Q: The target is a DUF3168 domain-containing protein from Anaerovibrio: MEILKNVISELKQQLKISVYHHYSPNNRDFPNIVYSVISDTPGLHGDDKELNSNITIRLYVITKDGVYYELQKAINNIMVNLGFSRGQSAELTQDSYKVKTLDFKISI

The starting minibinder is: SLEDLLKRLVKEIEEDLDKMDELLKKLKKTKDKKKRKELREEFNKATARAQRNIDRMHAYAPYAGGIAPKYSALVPKLEVRFIITNMQ

Here is the predicted structure of the unmutated complex.
């Protein structure tokens, strides 16, 4: 999916942090981003032959210190510039890690 | 029902996450090379099952609020635990 490759490339390039799919394979690189693609249903039933997709990407911003505000702001700017709209977010703690989830949606 | 399916997926994911945690504890205490290999293989199997069930949660629990909103809040919690456990 080419839009996903663009998202990963822009996040890595502009934020200078690691971006992983599904899970991070090490515990030494913080902050980092893990992402999951959460596909919605097909879009409009466009007279049988034209379908668009509603794509939701969930980013997990993983930190040890729980300091998100500048990173989140940069992520939002990058994703909006790529055509995504913001979805829900949440802050979670797991063990000694502080994680912020950020959802982004696009119709393509 | 879709809610029954989601309940089952959550239970199975939690069971695999619990198993992954237990296997990490055993690995910390195990020095024998053959036994460590067996424990790592079990860990990898639990990881693969949990990942498949998380993928099914994403496929079946759409973001629309018409299906049990509690599961939409639970999915990121389970996935964060999966992510962090795999970092260990």
């Amino acid at each position: 999916m080419e839009i996903l490759k663009n998202v990963i490339s822009e996040l890595k390039q502009q934020l200078k942090i690691s971006v992983y799919h599904h899970y991070s394979p090490n515990n030494r690189d913080f902050p980092n981003i893990v992402y999951s693609v959460i596909s919605d249903t097909p879009g409009l039933h466009g007279d049988d032959k034209e379908l668009n997709s509603n794509i939701t990407i969930r980013l997990y911003v993983i930190t040890k210190d729980g300091v998100y505000y500048e990173l989140q702001k940069a992520i939002n700017n990058i994703m909006v510039n790529l055509g995504f709209s913001r979805g829900q977010s949440a802050e979670l703690t797991q063990d000694s890690y502080k994680v912020k989830t950020l959802d982004f949606k696009i119709s393509i | 029902s879709l809610e029954d399916l989601l309940k089952r997926l959550v239970k199975e994911i939690e069971e695999d996450l619990d198993k992954m945690d237990e296997l990490l504890k055993k690995l910390k205490k195990t020095k024998d090379k053959k036994k460590r290999k067996e424990l790592r293989e079990e860990f990898n199997k639990a990881t693969a099952r949990a990942q498949r069930n998380i993928d099914r949660m994403h496929a079946y629990a759409p973001y629309a609020g018409g299906i049990a909103p509690k599961y939409s809040a639970l999915v990121p919690k389970l996935e964060v635990r999966f992510i962090i456990t795999n970092m260990q």

All structures and outcomes are computed predictions, unconfirmed by experiment.

The first candidate is E79Q+F82Y, in the binder's third helix. E79 hydrogen-bonds to target S36 and Y60, and F82 rests against target Y23. Is the predicted binding stronger or weaker?

A: Much weaker, so the starting sequence remains the working design. No reliable bound arrangement emerges to show which swap is responsible.

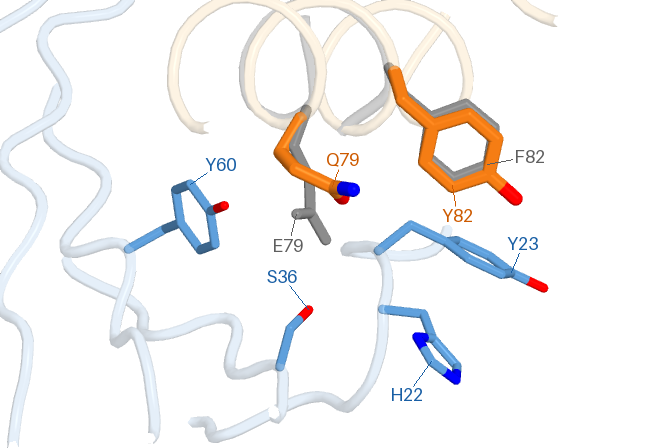
E79Q+F82Y near target H22, Y23, S36 and Y60, with old side chains gray, new ones orange and target residues blue. Dashes in these pictures mark polar contacts in a single prediction; only those that persist from model to model count as bonds in the text.

Q: In N44W+M57I+P76L, only P76 starts with a steady contact, to target R58. What is the expected outcome?

A: Likely improved, and this becomes the working design. L76 reaches target R58, L92 and T101, while binder E79 trades its bond to target S36 for a salt bridge with R58. Leucine plausibly covers these strands better and suits a helix better than proline, though W44 and I57 could contribute without steady contacts.

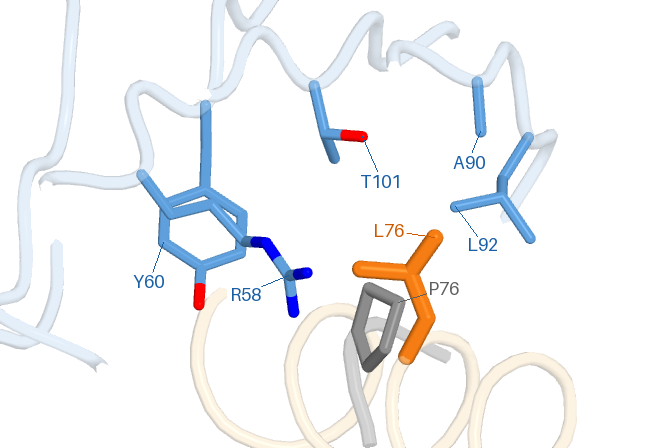
P76L near target R58, L92 and T101.

Q: P62T+L76N+M87Q changes that leucine, a loop proline grazing target S39, and M87, which nestles among target S24, F30, I62 and Y97. Does it make a better or worse predicted binder?

A: A worse one. T62 and Q87 hydrogen-bond to target S39 and N32 respectively, but Q87 leaves methionine's partners and N76 only skims the strands. The polar bonds probably cannot repay the lost hydrophobic packing.

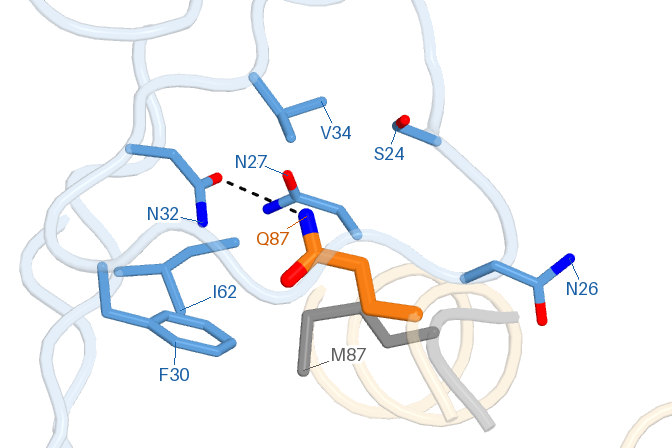
M87Q near target N27, F30, N32 and I62.

Q: Q51D+L76F+M87L revisits L76 and M87 and replaces Q51, which hydrogen-bonds to target H22. Stronger or weaker in the prediction?

A: Far weaker, with no dependable placement on the target. Hydrophobicity alone may be insufficient at 76 and 87, but the new charge at 51 could equally be responsible.

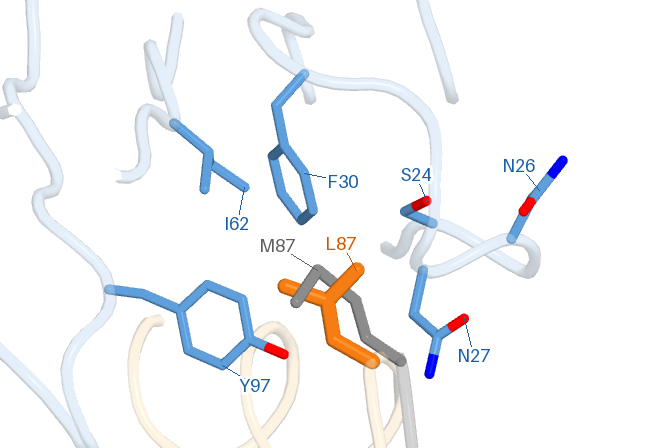
M87L near target S24, F30, I62 and Y97.

Q: What should I expect from S72T+L76N+V80I? S72 has no steady partner, L76 lies against target R58, L92 and T101, and V80 against target Y60, L92, Q94 and V99.

A: Likely much poorer binding. I80 keeps valine's partners, but N76 again makes scant contact and binder E79 loses its salt bridge. Both candidates with N76 suggest that a short polar side chain fits poorly here, though neither isolates it.

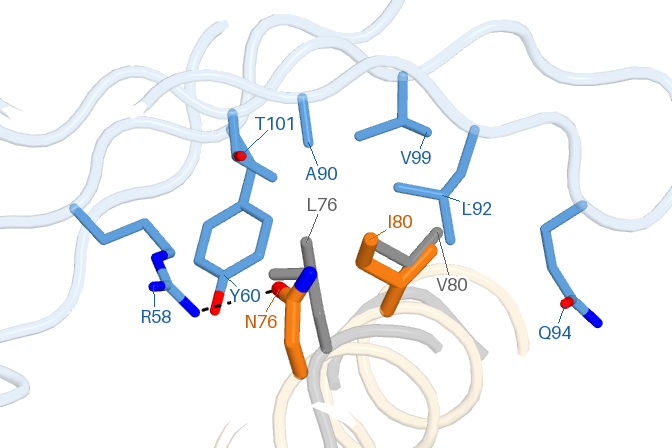
V80I+L76N near target R58, Y60, L92 and V99.

Q: Is Y63M+E79Q+I84Y predicted to help or hurt? Y63 brushes target T41 and P42, E79 bonds to target R58 and Y60, and I84 sits against target Q94 and Y97.

A: It is predicted to hurt greatly. Y84 adds a hydrogen bond to target D95 and Q79 finds the backbone of target H22, but both glutamate bonds disappear, and M63 has no steady partner. Losing the charge pair is a plausible cause.

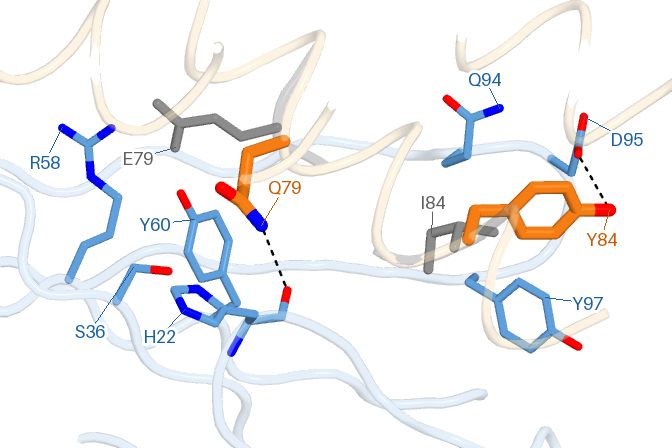
I84Y+E79Q near target H22, R58, Y60 and D95.

Q: V80L+I84P+N86K alters V80 and I84, which both meet target Q94, and N86, which leans on target Y23. Is the modelled binder stronger or weaker?

A: Much weaker, and its position is too uncertain to read contacts. Proline lacks the backbone hydrogen that helices use for bonding, so it may distort the third helix.

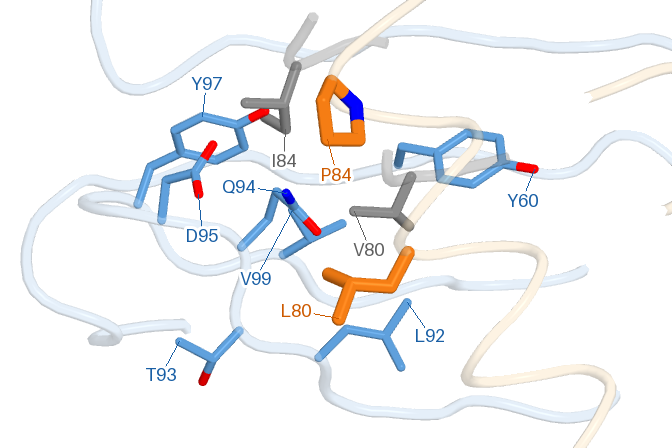
V80L+I84P near target Y60, Q94, Y97 and V99.

Q: What is the forecast for R81H+I84W? Both original residues touch target Q94, and I84 also touches target Y97.

A: Likely severely impaired, with no convincing complex. Tryptophan may be too bulky at 84, but its effect cannot be separated from losing the arginine.

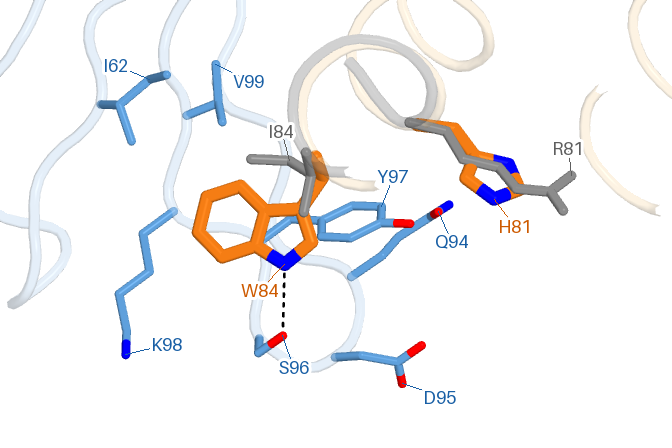
I84W+R81H near target I62, Q94 and Y97.

Q: R81F+M87H+Q88R replaces that arginine, the methionine beside target F30 and I62, and Q88, which grazes target Y97. A better or worse binder, as computed?

A: Far worse. F81 still meets target Q94, and H87 and R88 hydrogen-bond to target N26, but the binder shifts and position 87 loses its hydrophobic partners. Again, polar bonds seem a poor substitute for methionine's packing.

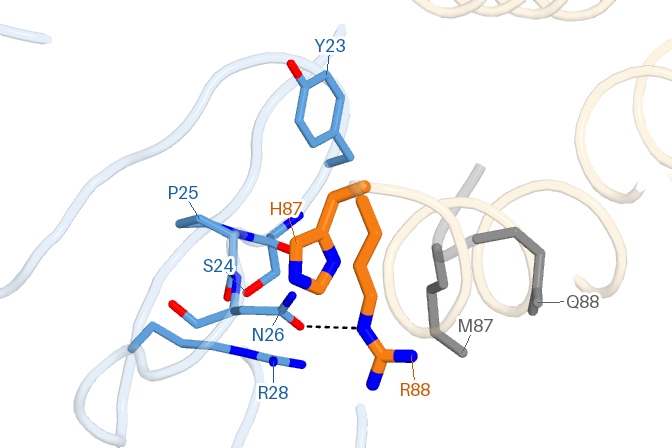
M87H+Q88R near target S24 and N26, with the old binder overlaid on the new pose.

Q: In H58Y+F82M+N86S, H58 starts against target I38, and the other two against target Y23. Does predicted binding strengthen or weaken?

A: It weakens sharply. Y58 has no steady contact and M82 scarcely reaches target Y23, although S86 keeps that contact and bonds to the backbone of target S24. Lost packing, including binder M87 against target I62, may outweigh the polar links gained.

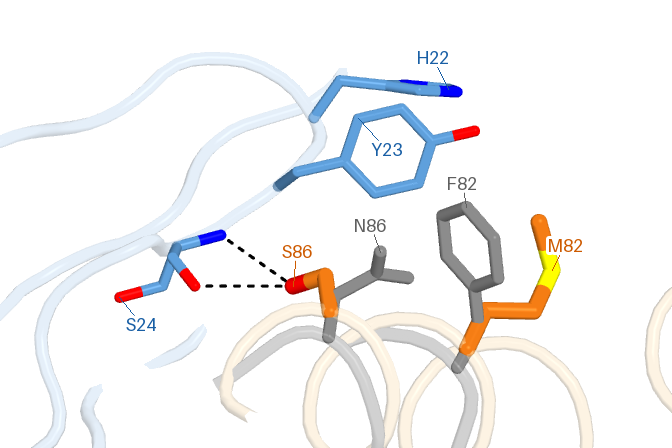
N86S+F82M near target H22, Y23 and S24.

Q: What is expected of Y63F+P69Q+S72Q? Y63 lightly touches target T41 and P42, while the others have no steady contact.

A: Likely improved, and all three swaps join the working design. Q72 hydrogen-bonds to target Q88, and binder K77 takes over from V80 against target L92. Glutamine's longer reach may explain the gain, though F63 and Q69, without steady contacts, could act indirectly.

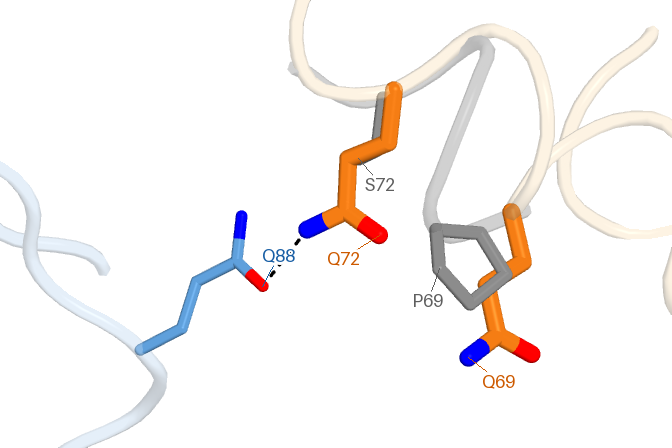
S72Q+P69Q with target Q88.

Q: Does Q72R+L76A+I84L make the predicted binding better or worse? Q72 holds that new bond, L76 covers target R58, L92 and T101, and I84 meets target Q94 and Y97.

A: Much worse, with no trustworthy binding geometry. Alanine may leave a gap over the strands, and arginine may not preserve glutamine's bond, but no contacts are available to confirm either.

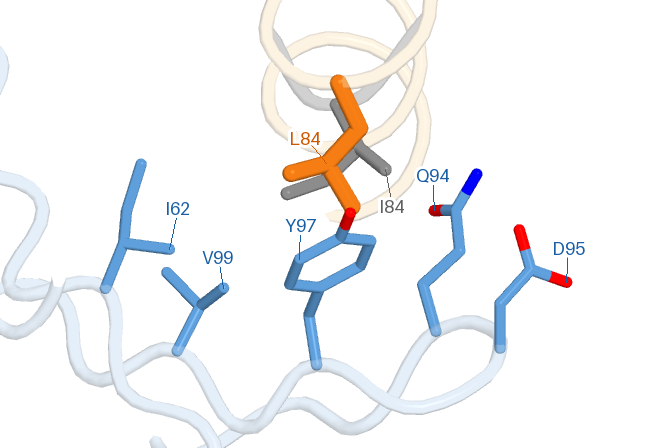
I84L near target I62, Q94 and Y97.

Q: F43A+T47S lies in the second helix, where F43 has no steady target contact and T47 touches target Y23. Stronger or weaker, as modelled?

A: Stronger, and it becomes the working design. Neither new residue holds a contact, but the binder shifts: R40 meets target Y23, and W44 lies against target H22 and bonds to its backbone. Binder Q51 and H58 release target H22 and I38 respectively. The smaller side chains may let this helix settle differently.

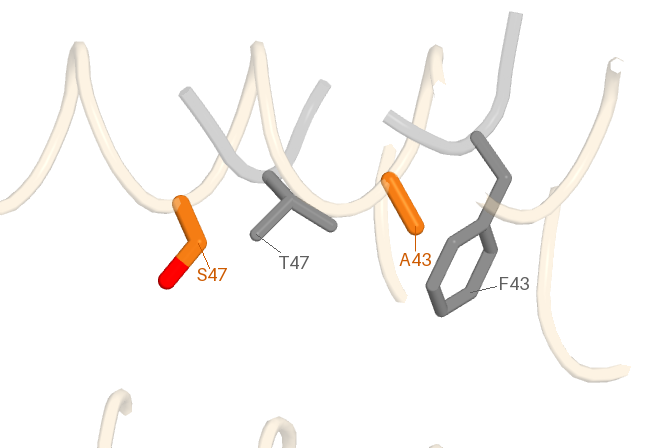
T47S+F43A with the old binder overlaid on the new pose and no target residue close enough to draw.

Q: What is the expected result of R40H+I84V+M87A? R40 touches target Y23, I84 target Q94 and Y97, and M87 target S24, N27, F30, I62 and Y97.

A: Likely greatly impaired. V84 keeps its partners, but H40 loses its own, and A87 gives up most of methionine's packing despite making backbone hydrogen bonds. The binder moves, parting W44 from target H22 and S36. Losses on both helices probably contribute.

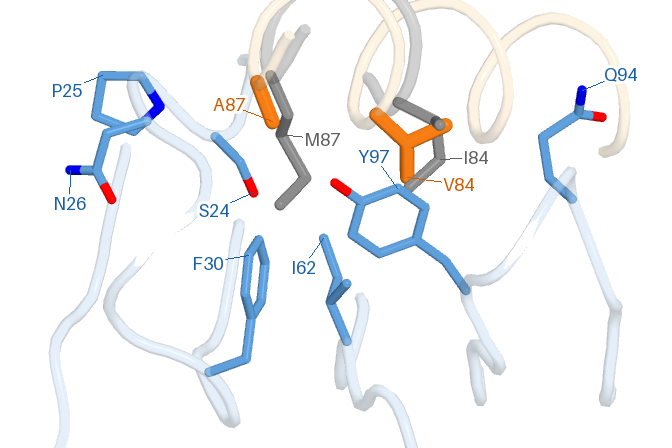
M87A+I84V near target S24, F30, I62 and Y97.

Q: Is R40V+V80Y+I83M predicted to bind better or worse? R40 rests on target Y23, V80 on target Y60 and V99, and I83 on target V34 and Y60.

A: Far worse. M83 keeps its partners, V40 makes only glancing contact, and Y80 leaves target Y60 while bonding to the backbone of target Q94 and Y97. Binder R81 and I84 lose target Q94, suggesting that the large ring displaces its neighbours.

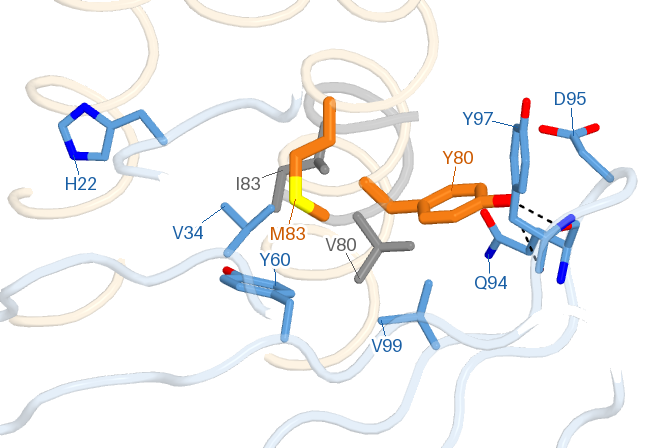
V80Y+I83M near target V34, Y60, Q94 and Y97.

Q: E79L+N86R replaces the glutamate bonded to target R58 and Y60 and the asparagine against target Y23. Is a stronger or weaker binder expected?

A: A much weaker one. L79 only brushes target Y60, R86 only skims target S24 and P25, and binder Q72 loses target Q88. Leucine cannot make glutamate's bonds, which probably accounts for part of the drop.

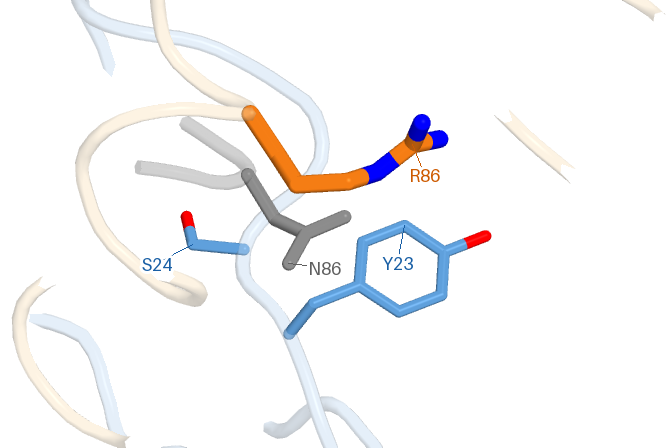
N86R near target Y23 and S24.

Q: What is predicted for Q51M+E79L+I84L? Q51 now touches target I38 and, like E79, bonds to target R58, while I84 meets target Q94 and Y97.

A: Likely heavily impaired. L84 adds target I62 and binder L76 gains packing, yet M51 and L79 hardly reach target R58. Extra hydrophobic contact apparently cannot replace that arginine's polar partners.

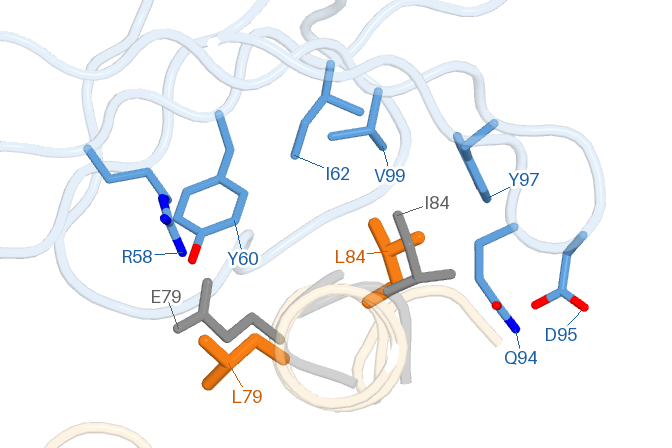
I84L+E79L near target R58, Y60, I62 and Y97.

Q: Which design comes out best overall?

A: The one carrying N44W+M57I+P76L, Y63F+P69Q+S72Q and F43A+T47S, predicted to bind far better than the start, with a confidently modelled interface: SLEDLLKRLVKEIEEDLDKMDELLKKLKKTKDKKKRKELREEAWKASARAQRNIDRIHAYAPFAGGIAQKYQALVLKLEVRFIITNMQ

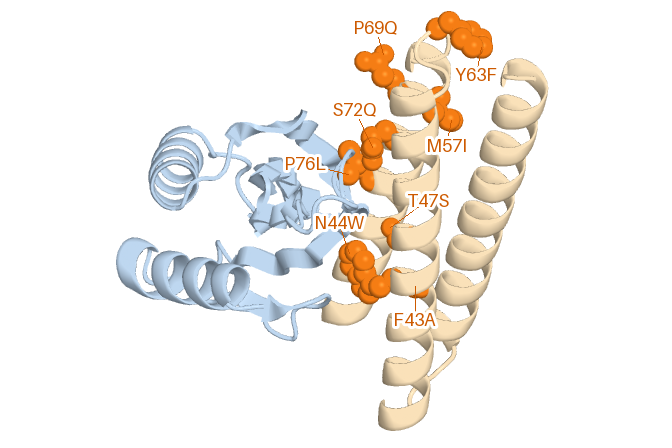
The final complex, with the target pale blue, the binder pale orange and side chains that differ from the start as orange spheres.

Q: What does this target want from a binder?

A: The predictions favor a helix laying moderately sized hydrophobic side chains across the target's strands: L76 on target R58, V80 and I83 around target Y60, I84 on target Q94 and Y97, and flexible M87 reaching target F30 and I62. They also favor matched polar partners, with acidic E79 bonding to target R58 and Y60, Q51 to target R58, and Q72 to target Q88. On the second helix, small residues at 43 and 47 accompany aromatic W44 against target H22 and long R40 against target Y23.

The predictions disfavor candidates that neutralize 79, shrink L76, replace M87, enlarge 80, or put an aromatic ring or proline at 84, even when new hydrogen bonds form. Because the swaps always come in groups, each single-position preference remains an inference.